Interviewer: The target is an anti-sigma factor antagonist: MTRRSPPIQPDRGPGAFTARPRPWARGTVLTLSGELDFDAAGGLRAAVDAALTGPGVVVVLDCAGLEFCDSSGLNAILRAQARAAADGSRIELARPRPLVLRMLELTGATDAFPIREAVPG

The starting nanobody, numbered sequentially along its chain, is: QWQLVESGGGLVQAGGSLRLSCTASGFPVSKAMTGWYRQTAGNEREWVAFIISEDLTIYADSVEGRFTISRDNAKNTVYLQMNSLKPEDTAVYYCAALYTNRRTRELPVYWGQGTPVTVSS

In silico complex, binder last:
Amino acid sequence: MTRRSPPIQPDRGPGAFTARPRPWARGTVLTLSGELDFDAAGGLRAAVDAALTGPGVVVVLDCAGLEFCDSSGLNAILRAQARAAADGSRIELARPRPLVLRMLELTGATDAFPIREAVPG
Amino acid sequence: QWQLVESGGGLVQAGGSLRLSCTASGFPVSKAMTGWYRQTAGNEREWVAFIISEDLTIYADSVEGRFTISRDNAKNTVYLQMNSLKPEDTAVYYCAALYTNRRTRELPVYWGQGTPVTVSS
Repeated sequence: MTRRSPPIQPDRGPGAFTARPRPWARGTVLTLSGELDFDAAGGLRAAVDAALTGPGVVVVLDCAGLEFCDSSGLNAILRAQARAAADGSRIELARPRPLVLRMLELTGATDAFPIREAVPG
Repeated sequence: QWQLVESGGGLVQAGGSLRLSCTASGFPVSKAMTGWYRQTAGNEREWVAFIISEDLTIYADSVEGRFTISRDNAKNTVYLQMNSLKPEDTAVYYCAALYTNRRTRELPVYWGQGTPVTVSS
């Protein structure tokens, strides 16, 4: 009789990336959580694409829960802005943590989107 | 240890062209956001152009359309092609590399020693 080892429960690592939508007066707020890296970029793209419902939409990325962002993450955000602009809409960032803000400033990307201190509505 | 070495600066007449090179050692340029800053006497360094990813580049408004940033991963080198140079482009040009450290959640910046460019009127 072959005895199987019990399954190993994974350790709780850094938070998995999520983008949770909620409506506001001019579009959608996406509440970001976890780490935005190469593996997470598709999730951000999908969430933004779903929120771009027509021209004049403002998608706010609430970054207060965004613990980490690398070059793949910045690329995903900038491409999301380009897609929104092509659609007659825009991306705004709210509450970026110091790492994200520093990355935007050092690369000159701060001009790419309005940055908010507060999340709308 | 990470090192960046710039070359290609010099004296050129207004309307002329220069190509700056920045060769990295100790890390591959393809794993970093790489770009150029410049500094005039008595002022802080200002960003000029950055490669965010393989096919995403951004430029300061003052140089867009005249400058082109590129890289050659096989030579581990970043280039800045500067055309239609103006006296206002006179500065020391610095290569920069940024790499987000996932473990420490830091964004250190690595600088070259600079290459002077003078554009005579």

Designer: All structures and binding effects here are computed predictions, not experimental measurements.

Interviewer: What does R105H/P108T do in the binder's CDR3?

Designer: R105 forms a salt bridge with target E35, hydrogen-bonds to the E67 backbone and lies against E67 and F68; P108 has no lasting contact. Predicted affinity is about unchanged, so the starting design remains the parent. Histidine keeps all but the salt bridge, suggesting that this bridge is dispensable.

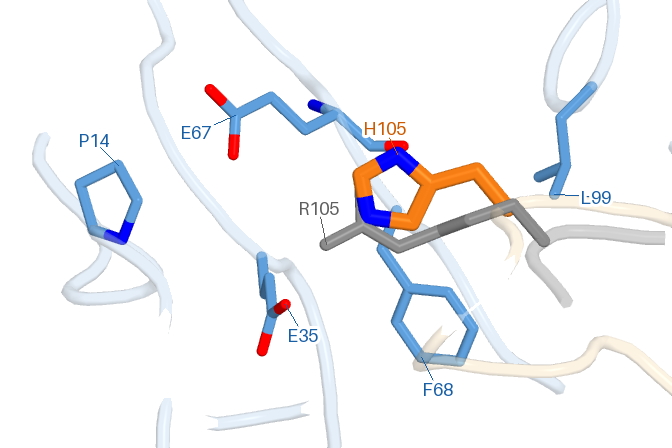
R105H near target E35, E67 and F68, with the old side chain gray, the new one orange and target residues blue. The close-ups each come from a single predicted structure, whose polar contacts are dashed; the text goes by what most predictions agree on, which may be fewer bonds.

Interviewer: And S53I/D55E, in CDR2?

Designer: S53 hydrogen-bonds to target N75, and D55 pairs with target R79. Predicted binding holds level, and the parent stays. Isoleucine trades the hydrogen bond for contact with target S71. Glutamate keeps the negative charge, though a backbone hydrogen bond to R79 replaces the salt bridge.

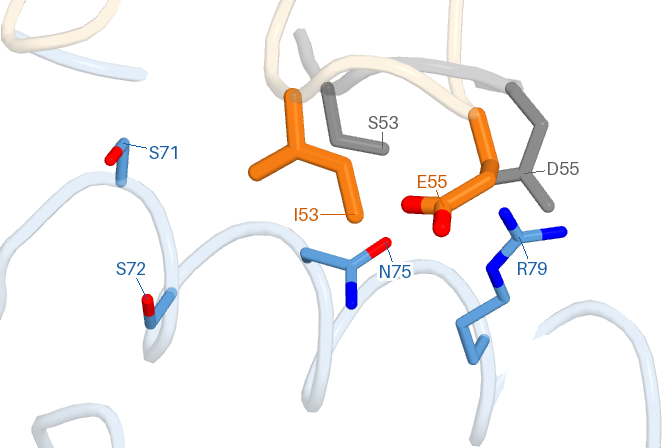
S53I/D55E beside target S71, N75 and R79.

Interviewer: What about A32F/T100V?

Designer: A32 in CDR1 makes no steady contact, while T100 in CDR3 rests on target F68, D70 and L99. Predicted affinity rises, and this candidate becomes the parent. Valine adds target M103, and replacing a hydroxyl with a methyl plausibly suits this largely hydrophobic patch. F32 gains no contact, but may still contribute.

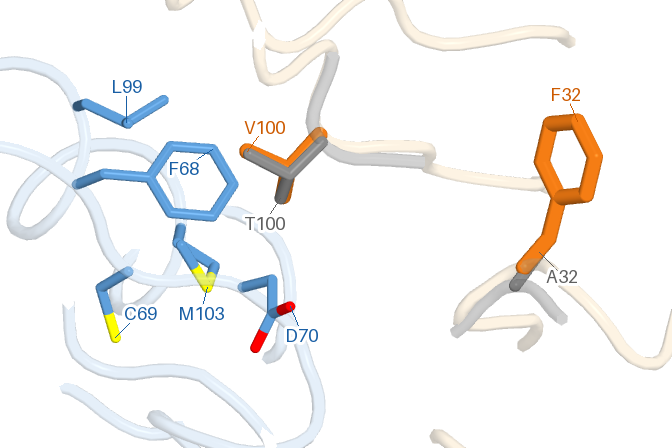
A32F/T100V with target F68, D70, L99 and M103.

Interviewer: How does D55P/V100K fare?

Designer: D55 holds target R79, and V100 occupies that hydrophobic patch. The pair is predicted to destabilize the complex severely and is dropped. Proline only grazes R79, and lysine retains just target F68. Losing an acid and placing a charge among nonpolar side chains could both be costly.

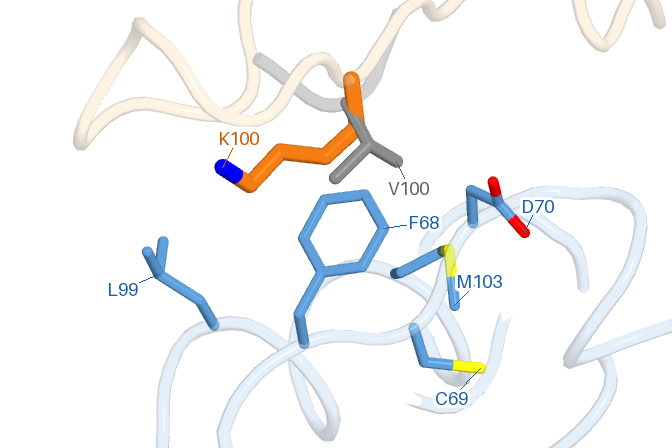
V100K near target F68, L99 and M103.

Interviewer: What happens with I52V/D55S?

Designer: I52 in CDR2 nestles against target L74, N75, L78 and T107, while D55 bridges to R79. Predicted affinity falls, so the parent stands. The shorter valine no longer reaches T107, and serine offers R79 a hydrogen bond without a complementary charge. Either loss might account for it.

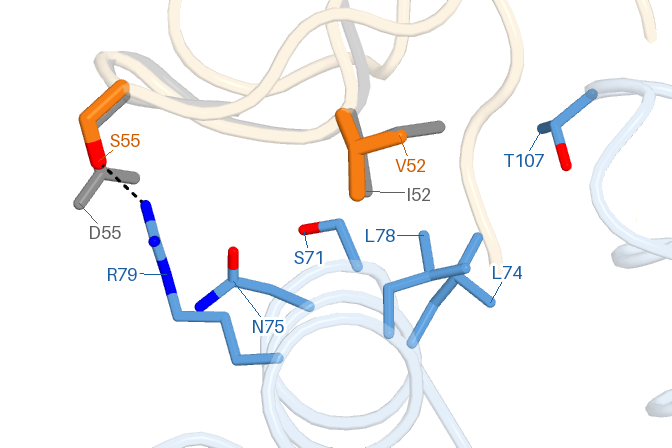
I52V/D55S with target L74, N75, L78, R79 and T107.

Interviewer: And V29L/E54D?

Designer: Neither V29 in CDR1 nor E54 in CDR2 touches the target consistently. There is no appreciable change in predicted binding, and neither mutation is kept. The replacements are chemically conservative and likewise find no steady partner.

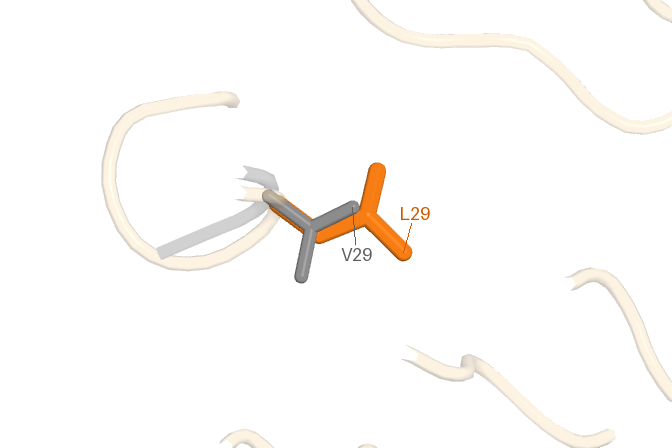
V29L, with no target residue close enough to draw.

Interviewer: What does D55Y/V109Y do?

Designer: D55 pairs with target R79, and V109 in CDR3 leans on target L106. This candidate is predicted to diminish binding and is set aside. Y109 keeps L106 and hydrogen-bonds to target R102, but binder L107 loses its backbone bond to that arginine. Y55 retains only a backbone bond to R79, so the lost charge may also matter.

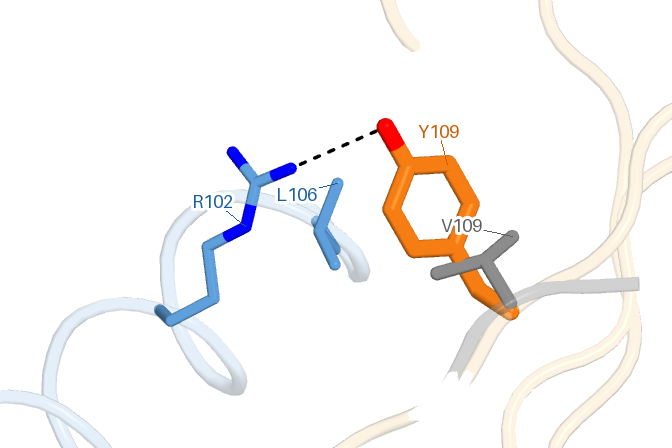
V109Y beside target R102 and L106.

Interviewer: How about I52L/V109Q?

Designer: I52 spans target L74, N75, L78 and T107, and V109 meets L106. Predicted affinity falls, leaving the parent in place. Glutamine still reaches L106, but leucine gives up L78 and T107, and nearby CDR2 hydrogen bonds rearrange. Isoleucine's branching may fit better, although the glutamine could share the blame.

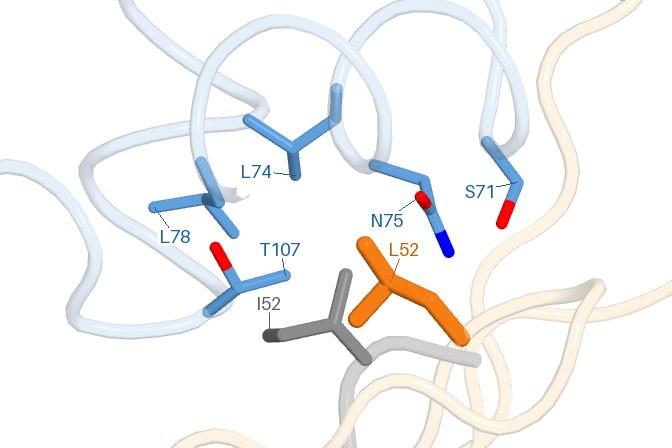
I52L among target L74, N75, L78 and T107.

Interviewer: And S53T/P108L?

Designer: S53 hydrogen-bonds to target N75, whereas P108 has no regular partner. Together the mutations are predicted to stabilize the complex, and both carry forward. Threonine preserves the bond and adds contact with target S71, perhaps because it supplies a methyl alongside the hydroxyl. L108 makes no steady contact, but packing around target L106 shifts, so the credit cannot be assigned.

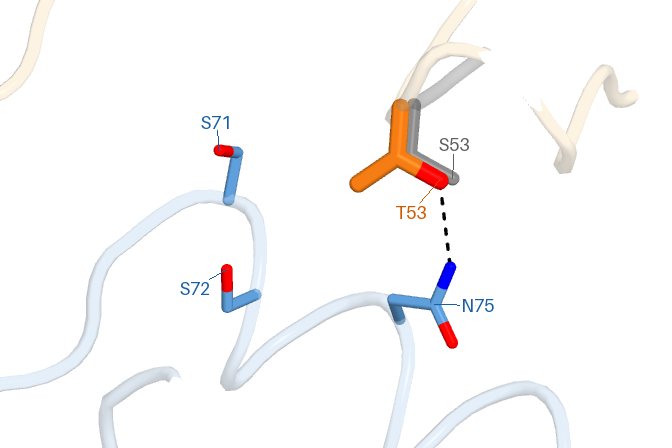
S53T near target S71, S72 and N75.

Interviewer: What comes of I52V/R102Y?

Designer: I52 now touches target L74 and T107. Binder R102, in CDR3, forms salt bridges with target E35, D37 and D70. Predicted affinity falls sharply, and the candidate is discarded. Tyrosine hydrogen-bonds to E35 and lies against F68, but cannot balance the acidic cluster's charge, a likely penalty. Valine again loses T107.

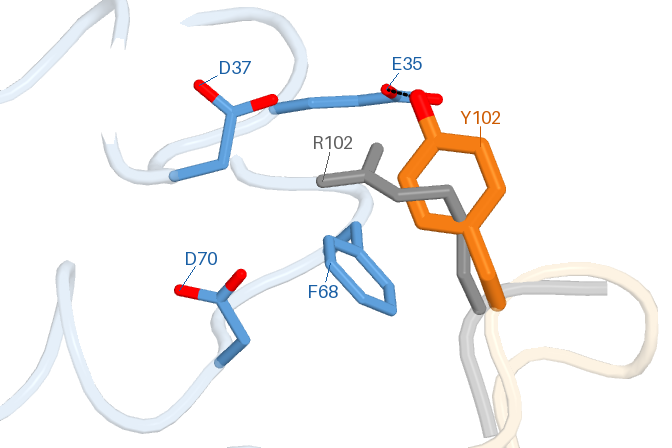
Binder R102Y with target E35, D37, F68 and D70.

Interviewer: And D55N/R102T?

Designer: D55 engages target N75 and R79, and binder R102 the acidic cluster. The combination is predicted to diminish binding, so it is not adopted. Asparagine keeps only a backbone bond to R79, and threonine only contact with target F68. Both remove a charge facing its opposite, which probably explains the decline.

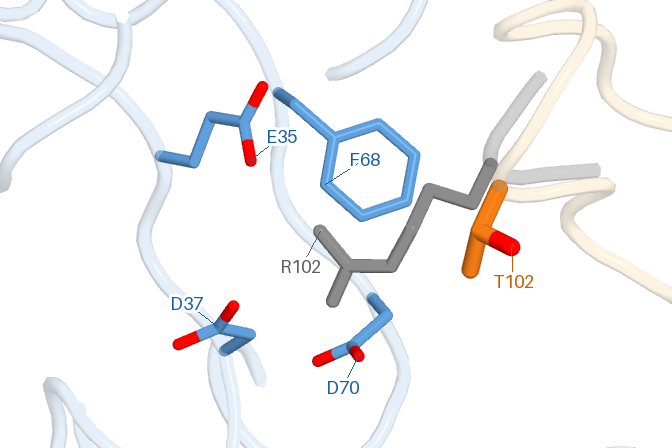
Binder R102T near target E35, D37, F68 and D70.

Interviewer: What about D55G/R105H?

Designer: D55 bonds with target N75 and R79; R105 meets target E35, E67 and F68. A large fall in predicted affinity leaves the parent unchanged. Glycine has no steady contact, and binder I52 slips off target L74 and T107. Histidine again loses the E35 bridge. Since an earlier candidate tolerates that, suspicion falls mainly on glycine, which may loosen CDR2.

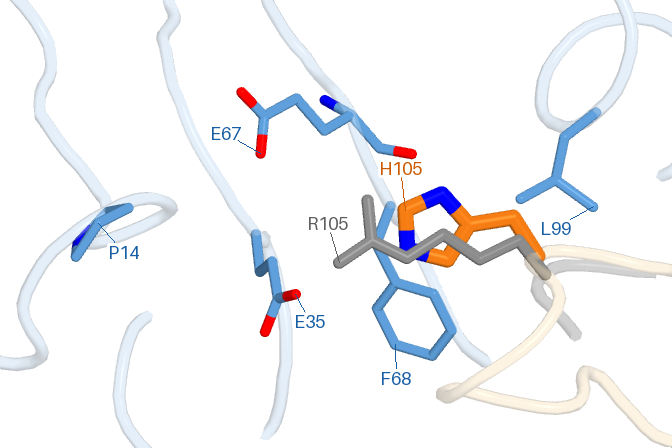
R105H beside target E35, E67 and F68.

Interviewer: How does I52V/L98K turn out?

Designer: I52 sits against target L74 and T107, and L98 in CDR3 against L106. The mutations are predicted to destabilize the complex greatly and are rejected. No reliable binding arrangement emerges, so contacts cannot explain the result. Burying lysine's charge against a leucine is one possible cause.

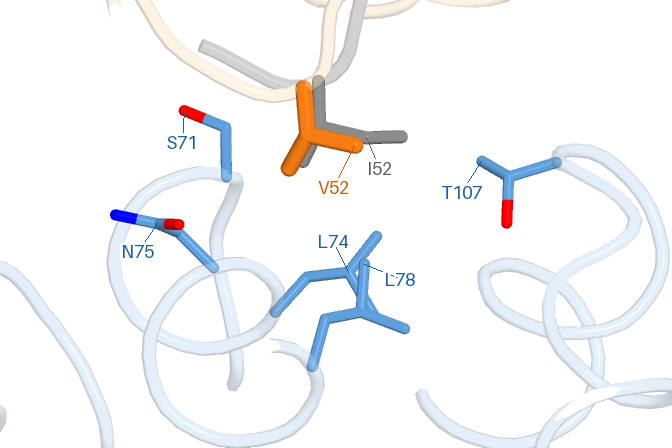
I52V with target L74, N75, L78 and T107.

Interviewer: And V29L/T57S?

Designer: V29 in CDR1 and T57 in CDR2 both lack persistent target contacts. This pair is predicted to boost binding and gives the new parent. Neither replacement gains a contact, though binder I58 now reaches target L78. An indirect effect on loop shape is conceivable, but the contacts do not settle it.

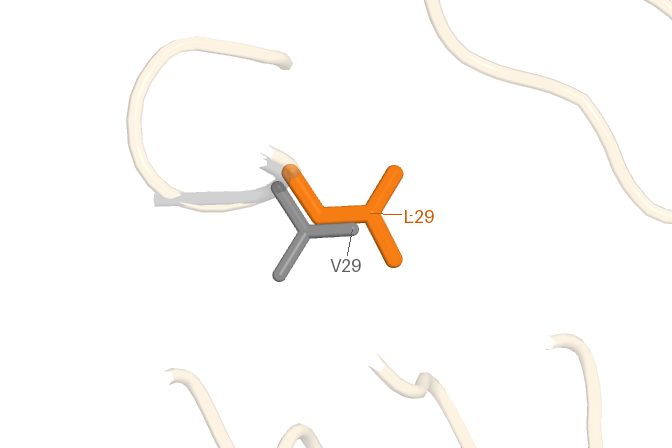
V29L, with no target residue within drawing range.

Interviewer: What does F50Y/R105V do?

Designer: F50 in CDR2 covers target L106 and T107, while R105 engages E35, E67 and F68. Predicted affinity falls steeply, so neither is retained. Tyrosine preserves phenylalanine's contacts, but valine exchanges all of arginine's for target L99. That loss seems the likelier cause, though the added hydroxyl may also cost something.

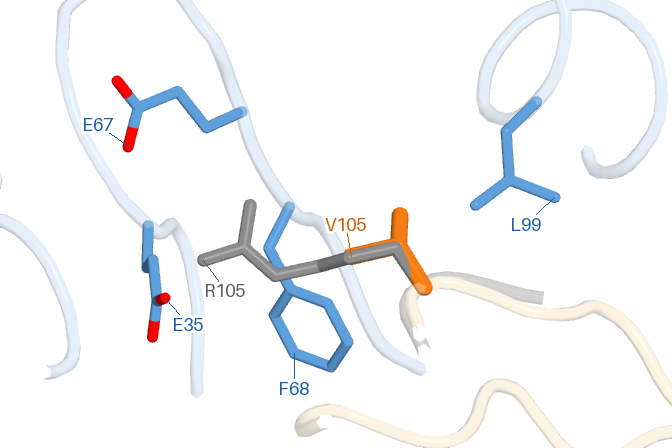
R105V near target E35, E67, F68 and L99.

Interviewer: And T53S/R105N?

Designer: T53 touches target S71 and bonds to N75; R105 again holds E35, E67 and F68. The complex is predicted to be strongly destabilized, and the parent stays. Serine loses S71, and asparagine keeps only the E67 backbone bond. Unlike histidine, both asparagine and valine abandon F68, hinting that this packing matters.

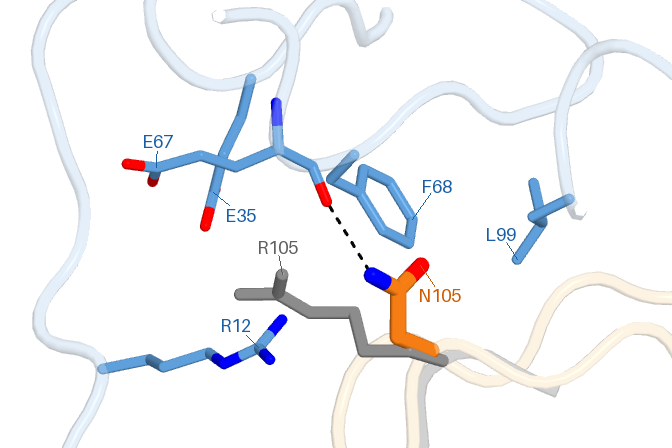
R105N with target E35, E67 and F68.

Interviewer: What happens with T53P/D55Y?

Designer: Both original residues hydrogen-bond to target N75, and D55 also pairs with R79. This candidate is predicted to diminish binding greatly and goes no further. Proline retains target S71 and a backbone bond to N75, while tyrosine merely brushes N75 and R79. The missing acid and a constrained loop may both contribute.

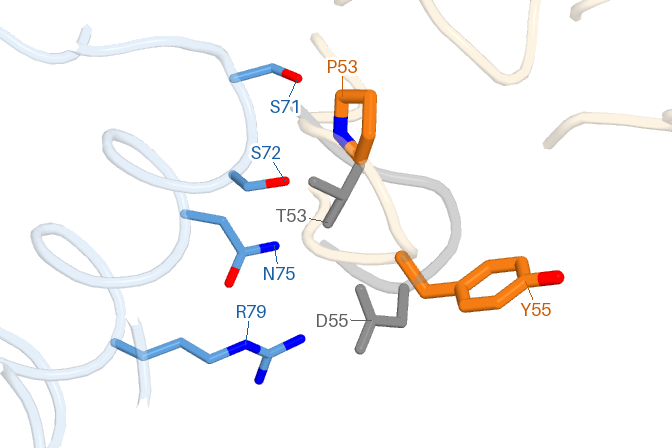
T53P/D55Y beside target S71, N75 and R79.

Interviewer: How about F50H/L107F?

Designer: F50 lies on target L106 and T107, and L107 in CDR3 on target R102. Predicted affinity falls, and the parent is kept. F107 adds target L99, M103 and L106. H50 bonds to the T107 backbone, but it and binder L98 both lose L106. The added contacts apparently do not make up for disturbed hydrophobic packing.

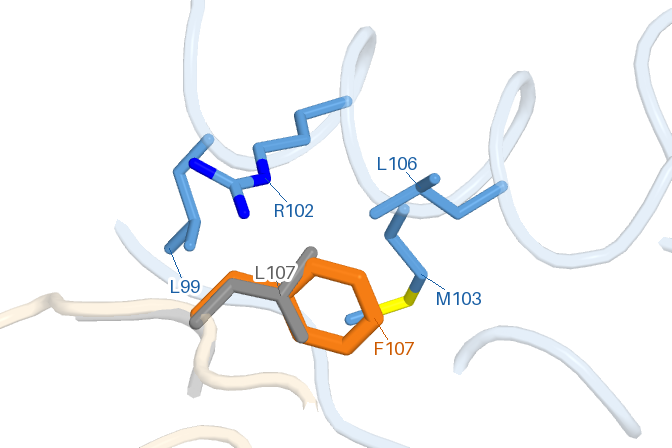
L107F among target L99, R102, M103 and L106.

Interviewer: Which design comes out best overall?

Designer: The one carrying V29L/A32F/S53T/T57S/T100V/P108L. Its predicted affinity is far above the starting design's, and its interface is modelled with confidence. Its sequence is: QWQLVESGGGLVQAGGSLRLSCTASGFPLSKFMTGWYRQTAGNEREWVAFIITEDLSIYADSVEGRFTISRDNAKNTVYLQMNSLKPEDTAVYYCAALYVNRRTRELLVYWGQGTPVTVSS

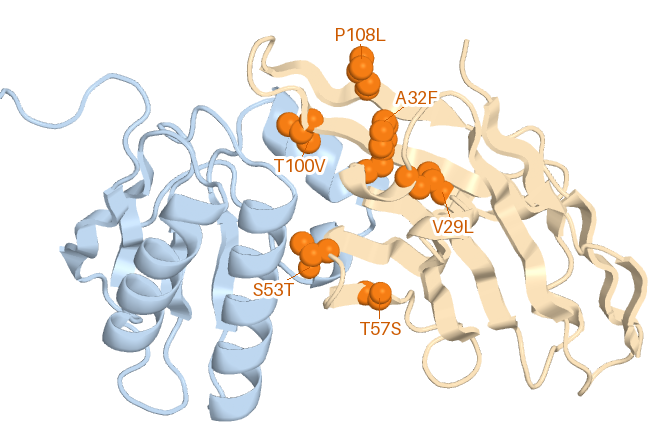
The final complex, with the target pale blue, the binder pale orange and side chains that differ from the start as orange spheres.

Interviewer: What does this target want from a binder?

Designer: The predictions favor hydrophobic packing flanked by complementary charges. Binder F50 and L98 cover target L106, supported by framework Y37 and W47 along the same stretch. Isoleucine at binder position 52 fits target L74, L78 and T107, and valine at 100 suits target F68, L99 and M103.

On the flanks, they favor an acid at binder 55 facing target R79, and arginine at 102 facing target E35, D37 and D70. Threonine at 53 combines packing with a hydrogen bond to target N75, while 105 appears to need a side chain reaching both the target's E67 backbone and F68.

Because the mutations come in pairs, these individual preferences are inferences. With that caution, the predictions argue against removing the charge at binder 55 or 102, putting lysine at 98 or 100, reshaping I52, making F50 more polar, or shortening R105 to valine or asparagine.